# Shaping a minibinder against a putative nickel-responsive regulator

The starting design is a 93-residue minibinder that sits against its target, a putative nickel-responsive regulator, in two ways. Its fourth strand pairs with the edge of the target's β-sheet, and its first helix lies across the sheet's face. All structures and binding outcomes here are computed predictions, not measurements.

Target: MGKLTRFGVSLDEELLEPFDALCAVKGYSNRSEAIRDLIRKALVAEEWQQADGQGAGTLTLVYDHHKNDLARRLTQMQHDEHDIIIATLHVHLDHHNCLEVLILKGEAARVRALADKLISCKGVKHGTFSGTTTGQDLA

Starting binder: GKVEKEGNVIVEMELLSKDKLRINADTDGIPMTITMEFHFPDDETARLMLLVLPVLKQKVIEELADIVSEEDIDIIVKHIVKLFKKAVEKRNN

Co-folded model of the target and the binder:
């Protein structure tokens, strides 16, 4: 159980008025109660989508292959996780930029863990994962 | 392997095994090489690839917008999809 923390949120009237109406319909006593429940639901939904079944997705990375031995680490991870990395697109853009797109498929928890690990690698300029438990949602 | 050309774009397919395909794409006007390697051991994985490839086009355009024309990327992805479909059809022969 963590410490209670307070923060403020600024919202447009056009967003806040429908939110207040929704809170009233659902029976919340105040905005704080509603916001805590929304945060909890989002965290649980994230866990459940990753905890069971199969997932698929695309992972896009932009990185400098000459820095922080990142190219070696990516090669090793692709070798070690070859059962969930089912396709790669590698574009050698210039001296300092590579684009790597990986298509991942496998147990949802493993897919998300690999994606998070690669995105957080030192040397990745930016990375984006787009995925789902079905192939239909790979936008 | 198969080679396809359209405009300045050259796309070459190499079948590495029954379940693996490598596609290389180059253009005369772009100092880069695009290499794709696919592993499609079953029909479900092949169907997933076909769904993902058109979506990947937009992501590649977003990342390469300052280097490669959208038209060249469209041509490259079009041929990659075409060649991958042919490879899947051959496997199911």
């Amino acid at each position: 159980m963590g410490k209670l923390t307070r923060f403020g949120v600024s919202l447009d009237e056009e967003l806040l008025e429908p939110f207040d109406a929704l809170c009233a319909v659902k029976g919340y006593s105040n905005r704080s109660e509603a916001i805590r429940d929304l945060i909890r639901k989002a965290l649980v939904a994230e866990e459940w989508q990753q905890a069971d079944g199969q997932g698929a997705g695309t992972l896009t990375l932009v990185y400098d292959h000459h820095k922080n031995d990142l190219a070696r680490r990516l090669t090793q991870m692709q070798h070690d996780e070859h059962d969930i990395i089912i396709a790669t697109l590698h574009v050698h853009l210039d001296h300092h930029n590579c684009l790597e797109v990986l298509i991942l498929k496998g147990e949802a928890a493993r897919v998300r863990a690999l994606a998070d690990k690669l995105i957080s690698c030192k040397g990745v300029k930016h990375g984006t994962f787009s995925g789902t438990t079905t192939g239909q949602d790979l936008a | 392997g198969k080679v396809e050309k359209e405009g300045n774009v050259i796309v070459e397919m190499e079948l590495l095994s029954k379940d693996k395909l490598r596609i290389n794409a180059d253009t005369d006007g772009i100092p880069m090489t695009i290499t794709m390697e696919f592993h499609f051991p079953d029909d479900e994985t092949a169907r997933l690839m076909l769904l993902v490839l058109p979506v990947l086009k937009q992501k590649v355009i977003e990342e390469l917008a300052d280097i490669v024309s959208e038209e060249d990327i469209d041509i490259i992805v079009k041929h990659i999809v075409k060649l991958f479909k042919k490879a899947v059809e051959k496997r199911n022969n």

Along the strand, binder Thr33, Thr35, Glu37 and His39 form backbone hydrogen bonds with target His92, His90, Thr88 and Ile86, respectively. Binder Met32, Ile34, Met36 and Phe38 cover neighboring hydrophobic side chains. From the helix, Leu56 meets target Thr58, Val101 and Ile103, while Glu63 rests on target Thr60 and Leu99 and hydrogen-bonds to His126.

Each trial is compared with its parent, the best design so far.

## Trial 1

What does Met32Tyr + Leu56Thr do? Predicted binding is essentially unchanged, so the parent stays. Met32 covers target Val91 and Leu93, whereas tyrosine only grazes Leu93 and Asp94. The shorter Thr56 has no stable partner, and the strand loses backbone bonds to target His92 and Thr88. These losses leave the even outcome unexplained.

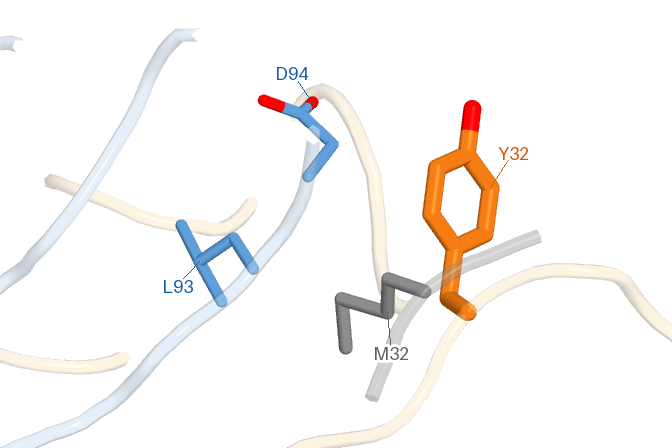
Met32Tyr near target Leu93 and Asp94, with the parent overlaid on the new pose, the old side chain gray, the new one orange and target residues blue. Here and below, any dashes link polar atoms that lie close in one sampled model; the text follows the consensus of the predictions, so the two can differ.

## Trial 2

How does Leu56Ala + Glu63Asp fare? It is predicted to bind worse and is set aside. Both helix side chains shorten, plausibly pulling away from target Val101, Ile103 and His126. The variant cannot be placed reliably, so that explanation rests on the parent's contacts.

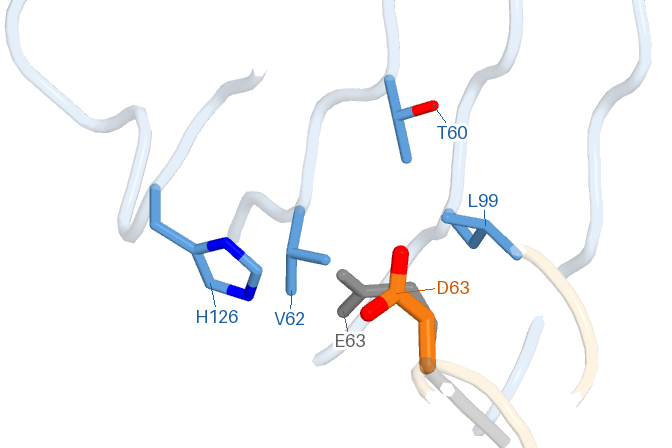
Glu63Asp, overlaid on the parent's pose, near target Thr60, Val62, Leu99 and His126.

## Trial 3

What follows from Glu37Asp + Leu64Lys? Predicted binding is about the same, and the parent remains. Asp37 keeps the bond to target Thr88, which uses only backbone atoms. Leu64 lies against target Leu93 and Leu99, but charged lysine merely brushes Leu93. Binder Glu63 also loses its bond to target His126, with no evident net cost.

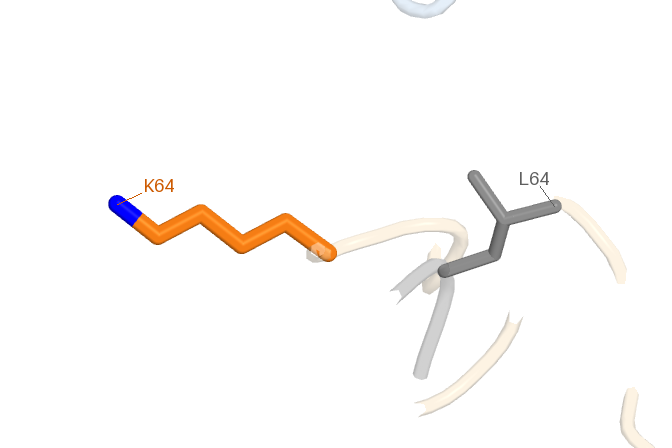
Leu64Lys, with the parent overlaid on the new pose and no target residue near enough to draw.

## Trial 4

Where does Glu37Tyr + Glu44Asp lead? It is expected neither to help nor to hurt, and is not kept. Tyr37 preserves the backbone bond to target Thr88, suggesting a tolerant position. In the helix, Asp44 gives up glutamate's faint contact with target Lys105, while binder Phe38 leaves target Ala87.

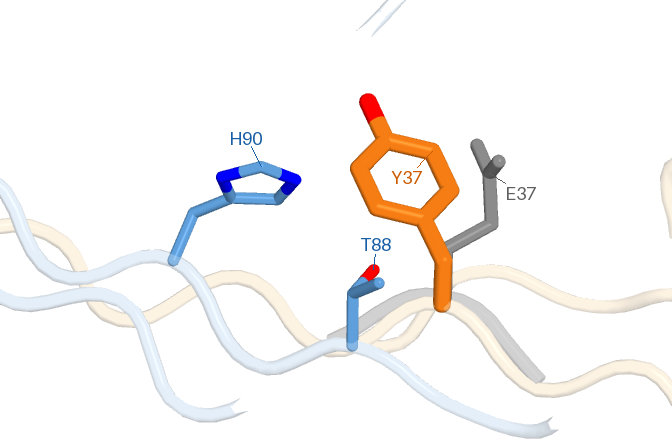
Glu37Tyr beside target Thr88 and His90, with the parent overlaid on the new pose.

## Trial 5

And Met36Trp + Val55Trp? Predicted binding hardly moves, so the parent stands. Trp36 covers target Leu89 as methionine does. Val55 has no lasting contact, and tryptophan only skims target Thr58 and Ser130. Elsewhere, the binder loses hydrogen bonds to target His92 and His126, and its Ile67 leaves target Leu93.

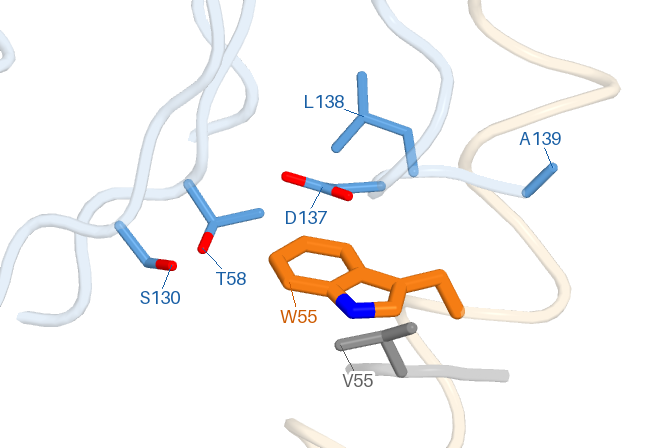
Val55Trp near target Thr58, Ser130 and Leu138.

## Trial 6

What happens with Val52Leu + Leu56Val? Predicted binding is greatly improved, and this becomes the parent. Val52 touches target Leu138, whereas the longer leucine reaches Gly57 and Ile103 in the sheet. One helical turn along, Val56 keeps target Val101 and Ile103 and trades Thr58 for Leu89.

Binder Thr45 also gains a hydrogen bond to target Lys105, while binder Val60 and Glu63 meet target Leu99 and Val62, respectively. Redistributing hydrophobic bulk may seat the whole helix better, though neither mutation can be credited alone.

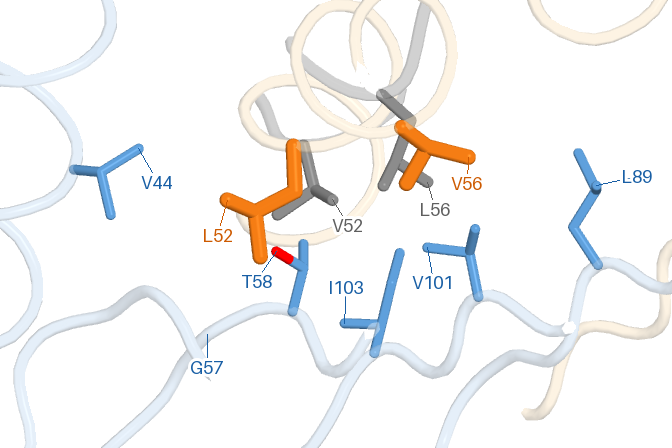
Val52Leu + Leu56Val near target Gly57, Leu89, Val101 and Ile103, with the previous parent overlaid on the new pose.

## Trial 7

How does Lys59Pro + Glu63Tyr compare? It is a far poorer predicted binder and is dropped. Lys59 grazes target Thr60 and Val101, while proline settles on Thr60. Tyr63 keeps target Val62 and Leu99 and adds Thr60. These contacts do not explain the decline, but proline lacks a backbone NH and may distort the helix.

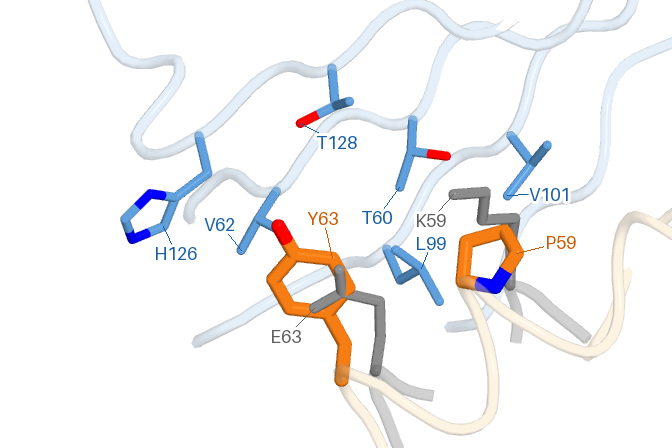
Lys59Pro + Glu63Tyr near target Thr60, Val62, Leu99 and Val101.

## Trial 8

What should we expect of Val56Ala + Glu63Lys? Predicted binding is sharply reduced, and the parent stays. Valine spans target Leu89, Val101 and Ile103, but alanine scarcely reaches Val101, probably leaving a hydrophobic gap. Lys63 reverses the charge and keeps target Leu99 while losing Val62. Either change could contribute.

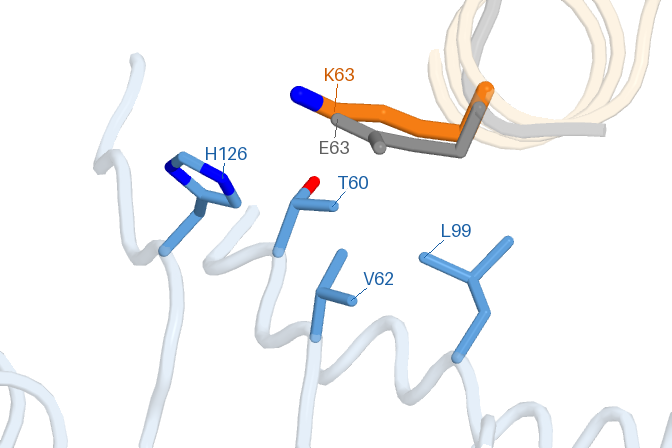
Glu63Lys near target Thr60, Val62, Leu99 and His126.

## Trial 9

Which way does Thr33Tyr + Val56Leu go? The pair is expected to hurt considerably and is discarded. Tyr33 keeps its backbone bond to target His92 and adds packing there. Leu56 retains target Val101 and Ile103 but loses Leu89, and binder Thr45 loses its bond to target Lys105. Leucines at both 52 and 56 may crowd the interface, although tyrosine's part is unresolved.

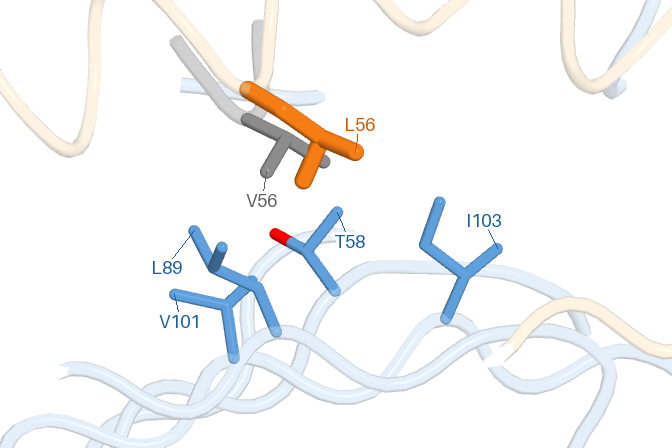
Val56Leu among target Thr58, Leu89, Val101 and Ile103.

## Trial 10

What about Pro31Asn + Leu48Tyr? Predicted binding is roughly unchanged, leaving the parent in place. Loop position 31 stays peripheral. In the helix, Tyr48 keeps leucine's contacts with target Ala56 and Lys105 but loses target Trp48. A new hydrogen bond from binder Lys59 to target Ser130 may offset the loss of the bond from binder Thr45 to target Lys105.

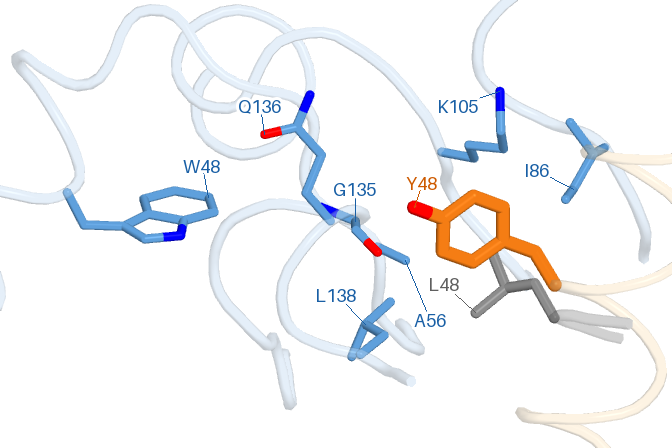
Leu48Tyr near target Trp48, Ala56, Ile86 and Lys105.

## Trial 11

How does the design respond to Met36Tyr + Phe38Arg? It is predicted to bind much worse, so neither mutation is kept. The parent's strand residues cover target Leu89 and Ala87. A hydroxyl and a charge may be costly to bury on that nonpolar surface, but no dependable bound arrangement emerges to check this.

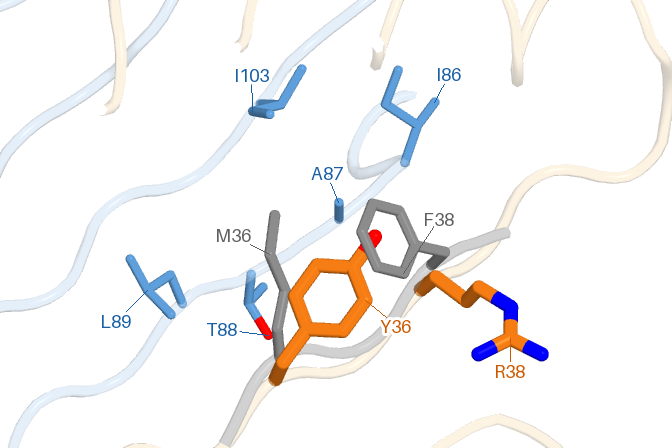
Met36Tyr + Phe38Arg near target Ala87, Leu89 and Ile103.

## Trial 12

What comes of Val56Phe + Glu63Trp? Predicted binding is greatly reduced, and the parent remains. Phe56 trades target Leu89 for Ala87, while Trp63 adds target Thr60 and His126. However, binder Met32, Thr45 and Val60 lose their respective contacts with target Leu93, Lys105 and Leu99. The large rings may prop the surfaces apart.

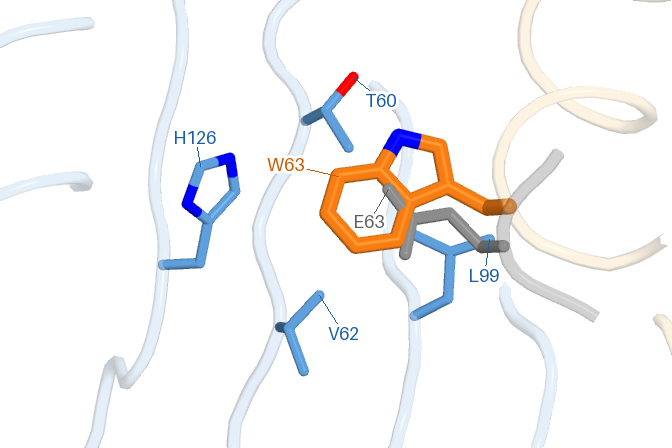
Glu63Trp beside target Thr60, Val62, Leu99 and His126.

## Trial 13

Where does Met36Asn + His39Tyr land? It is a poorer predicted binder and is set aside. Tyr39 keeps the backbone bond to target Ile86 and also leans against that residue. Asn36 still touches target Leu89, but a polar amide probably suits leucine less well than methionine's greasy chain does.

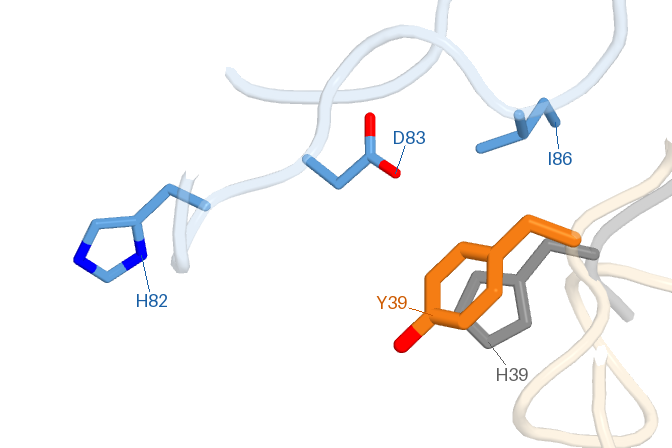
His39Tyr near target His82, Asp83 and Ile86.

## Trial 14

What is the effect of Met32Trp + His39Tyr? Predicted binding is reduced, so the parent stands. Trp32 keeps target Leu93 but loses Val91. Tyr39 adds packing against target His82 and Ile86. Both variants carrying Tyr39 decline, which casts suspicion on it, but each also alters a methionine at the interface.

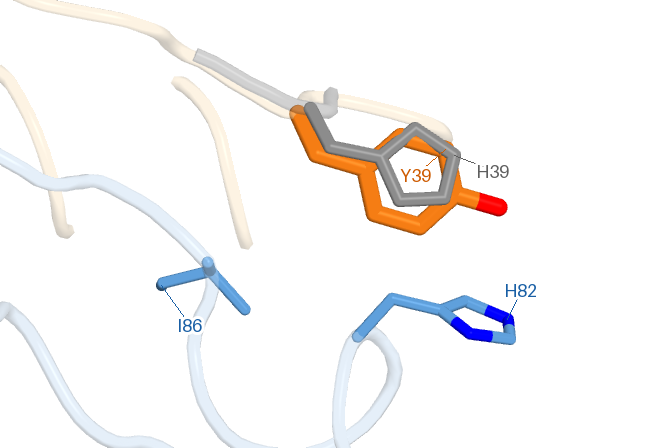
His39Tyr beside target His82 and Ile86.

## Trial 15

How does Pro54Gln + Val56Phe turn out? It is predicted to bind far worse and is dropped. In the helix, Gln54 touches target Arg40 as proline does. Phe56 loses target Ile103, and binder Leu48 and Leu51 part from target Lys105 and Val44, respectively. As in trial 12, a ring at 56 may unseat the helix.

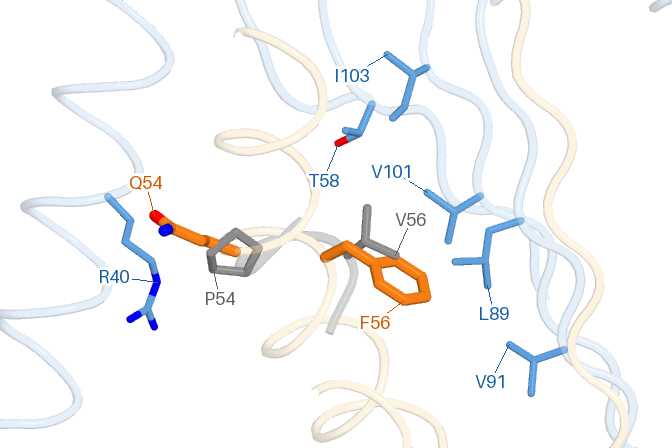
Pro54Gln + Val56Phe near target Arg40, Leu89, Val101 and Ile103.

## Trial 16

What does Leu48Tyr + Glu63Ser bring? It is expected to hurt substantially and is not kept. The variant's placement is uncertain. Since Tyr48 is tolerated in trial 10, the likelier cause is serine, which may be too short to cover target Val62 and Leu99 as glutamate does.

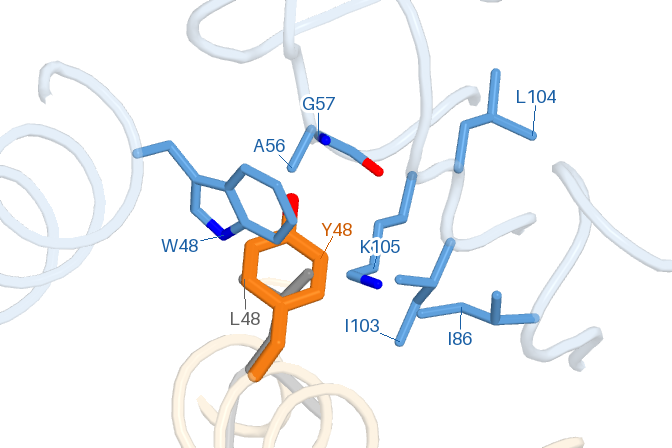
Leu48Tyr, overlaid on the parent's pose, near target Trp48, Ala56 and Lys105.

## Trial 17

How does Pro31Thr + Glu63Phe fare? Predicted binding is improved, making this the new parent. Thr31, like proline, only brushes target His92, Leu93 and Asp94. Phe63 keeps target Val62 and Leu99 and extends to Val91, Leu93, Asn97 and Cys98, although binder Val60 leaves target Leu99.

An uncharged ring plausibly suits this largely hydrophobic patch, though its effect is not isolated. Tyrosine and tryptophan at 63 do not reach the same added residues, and their much poorer variants also carry Pro59 and Phe56, respectively.

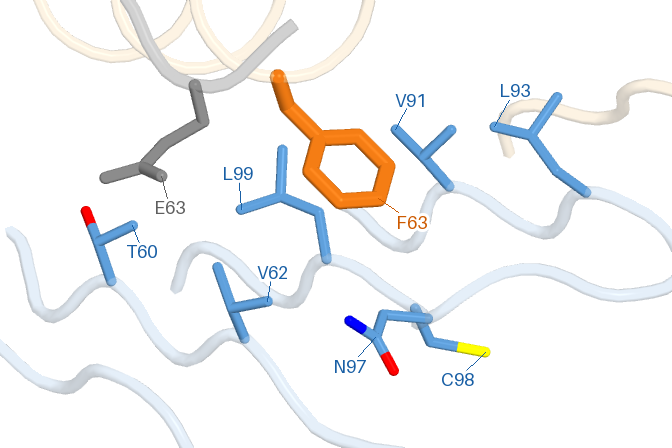
Glu63Phe among target Val62, Val91, Leu93, Asn97, Cys98 and Leu99.

## What the target wants

The best design overall carries Pro31Thr + Val52Leu + Leu56Val + Glu63Phe. It is predicted to bind far better than the start, with a confidently modelled interface.

Final binder: GKVEKEGNVIVEMELLSKDKLRINADTDGITMTITMEFHFPDDETARLMLLLLPVVKQKVIEFLADIVSEEDIDIIVKHIVKLFKKAVEKRNN

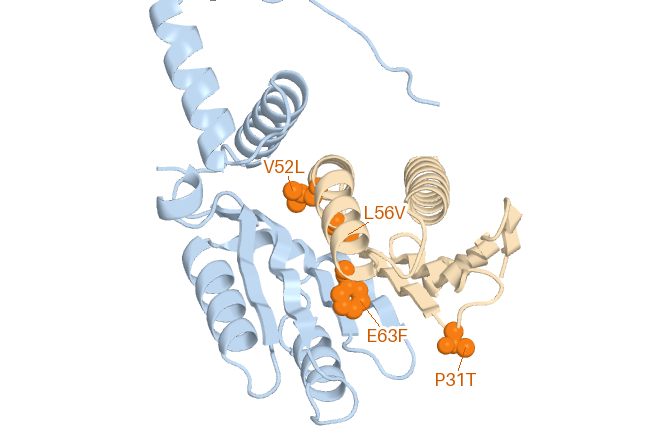
The final complex, with the target pale blue, the binder pale orange and side chains that differ from the start as orange spheres.

The predictions favor a binder strand whose backbone pairs with target Ile86 through His92, with hydrophobic side chains at binder positions 32, 34 and 36 covering target Leu89, Val91 and Leu93. Binder position 37 accepts quite different side chains.

On the helix, they favor leucine at 52 against target Gly57 and Ile103, compact valine at 56 against target Leu89, Val101 and Ile103, and phenylalanine at 63 over the patch around target Leu99. Binder Leu48, Leu51, Val60 and Leu64 extend this nonpolar face, and binder Arg47 forms a salt bridge with target Glu47.

Because the mutations come in pairs, the cautions are inferences. The predictions disfavor shrinking or enlarging binder Val56 once Leu52 is present, short polar residues or lysine at 63, proline at 59, polar or charged replacements at 36 and 38, and possibly tyrosine at 39. They favor hydrophobic side chains sized to let strand and helix sit against the target together.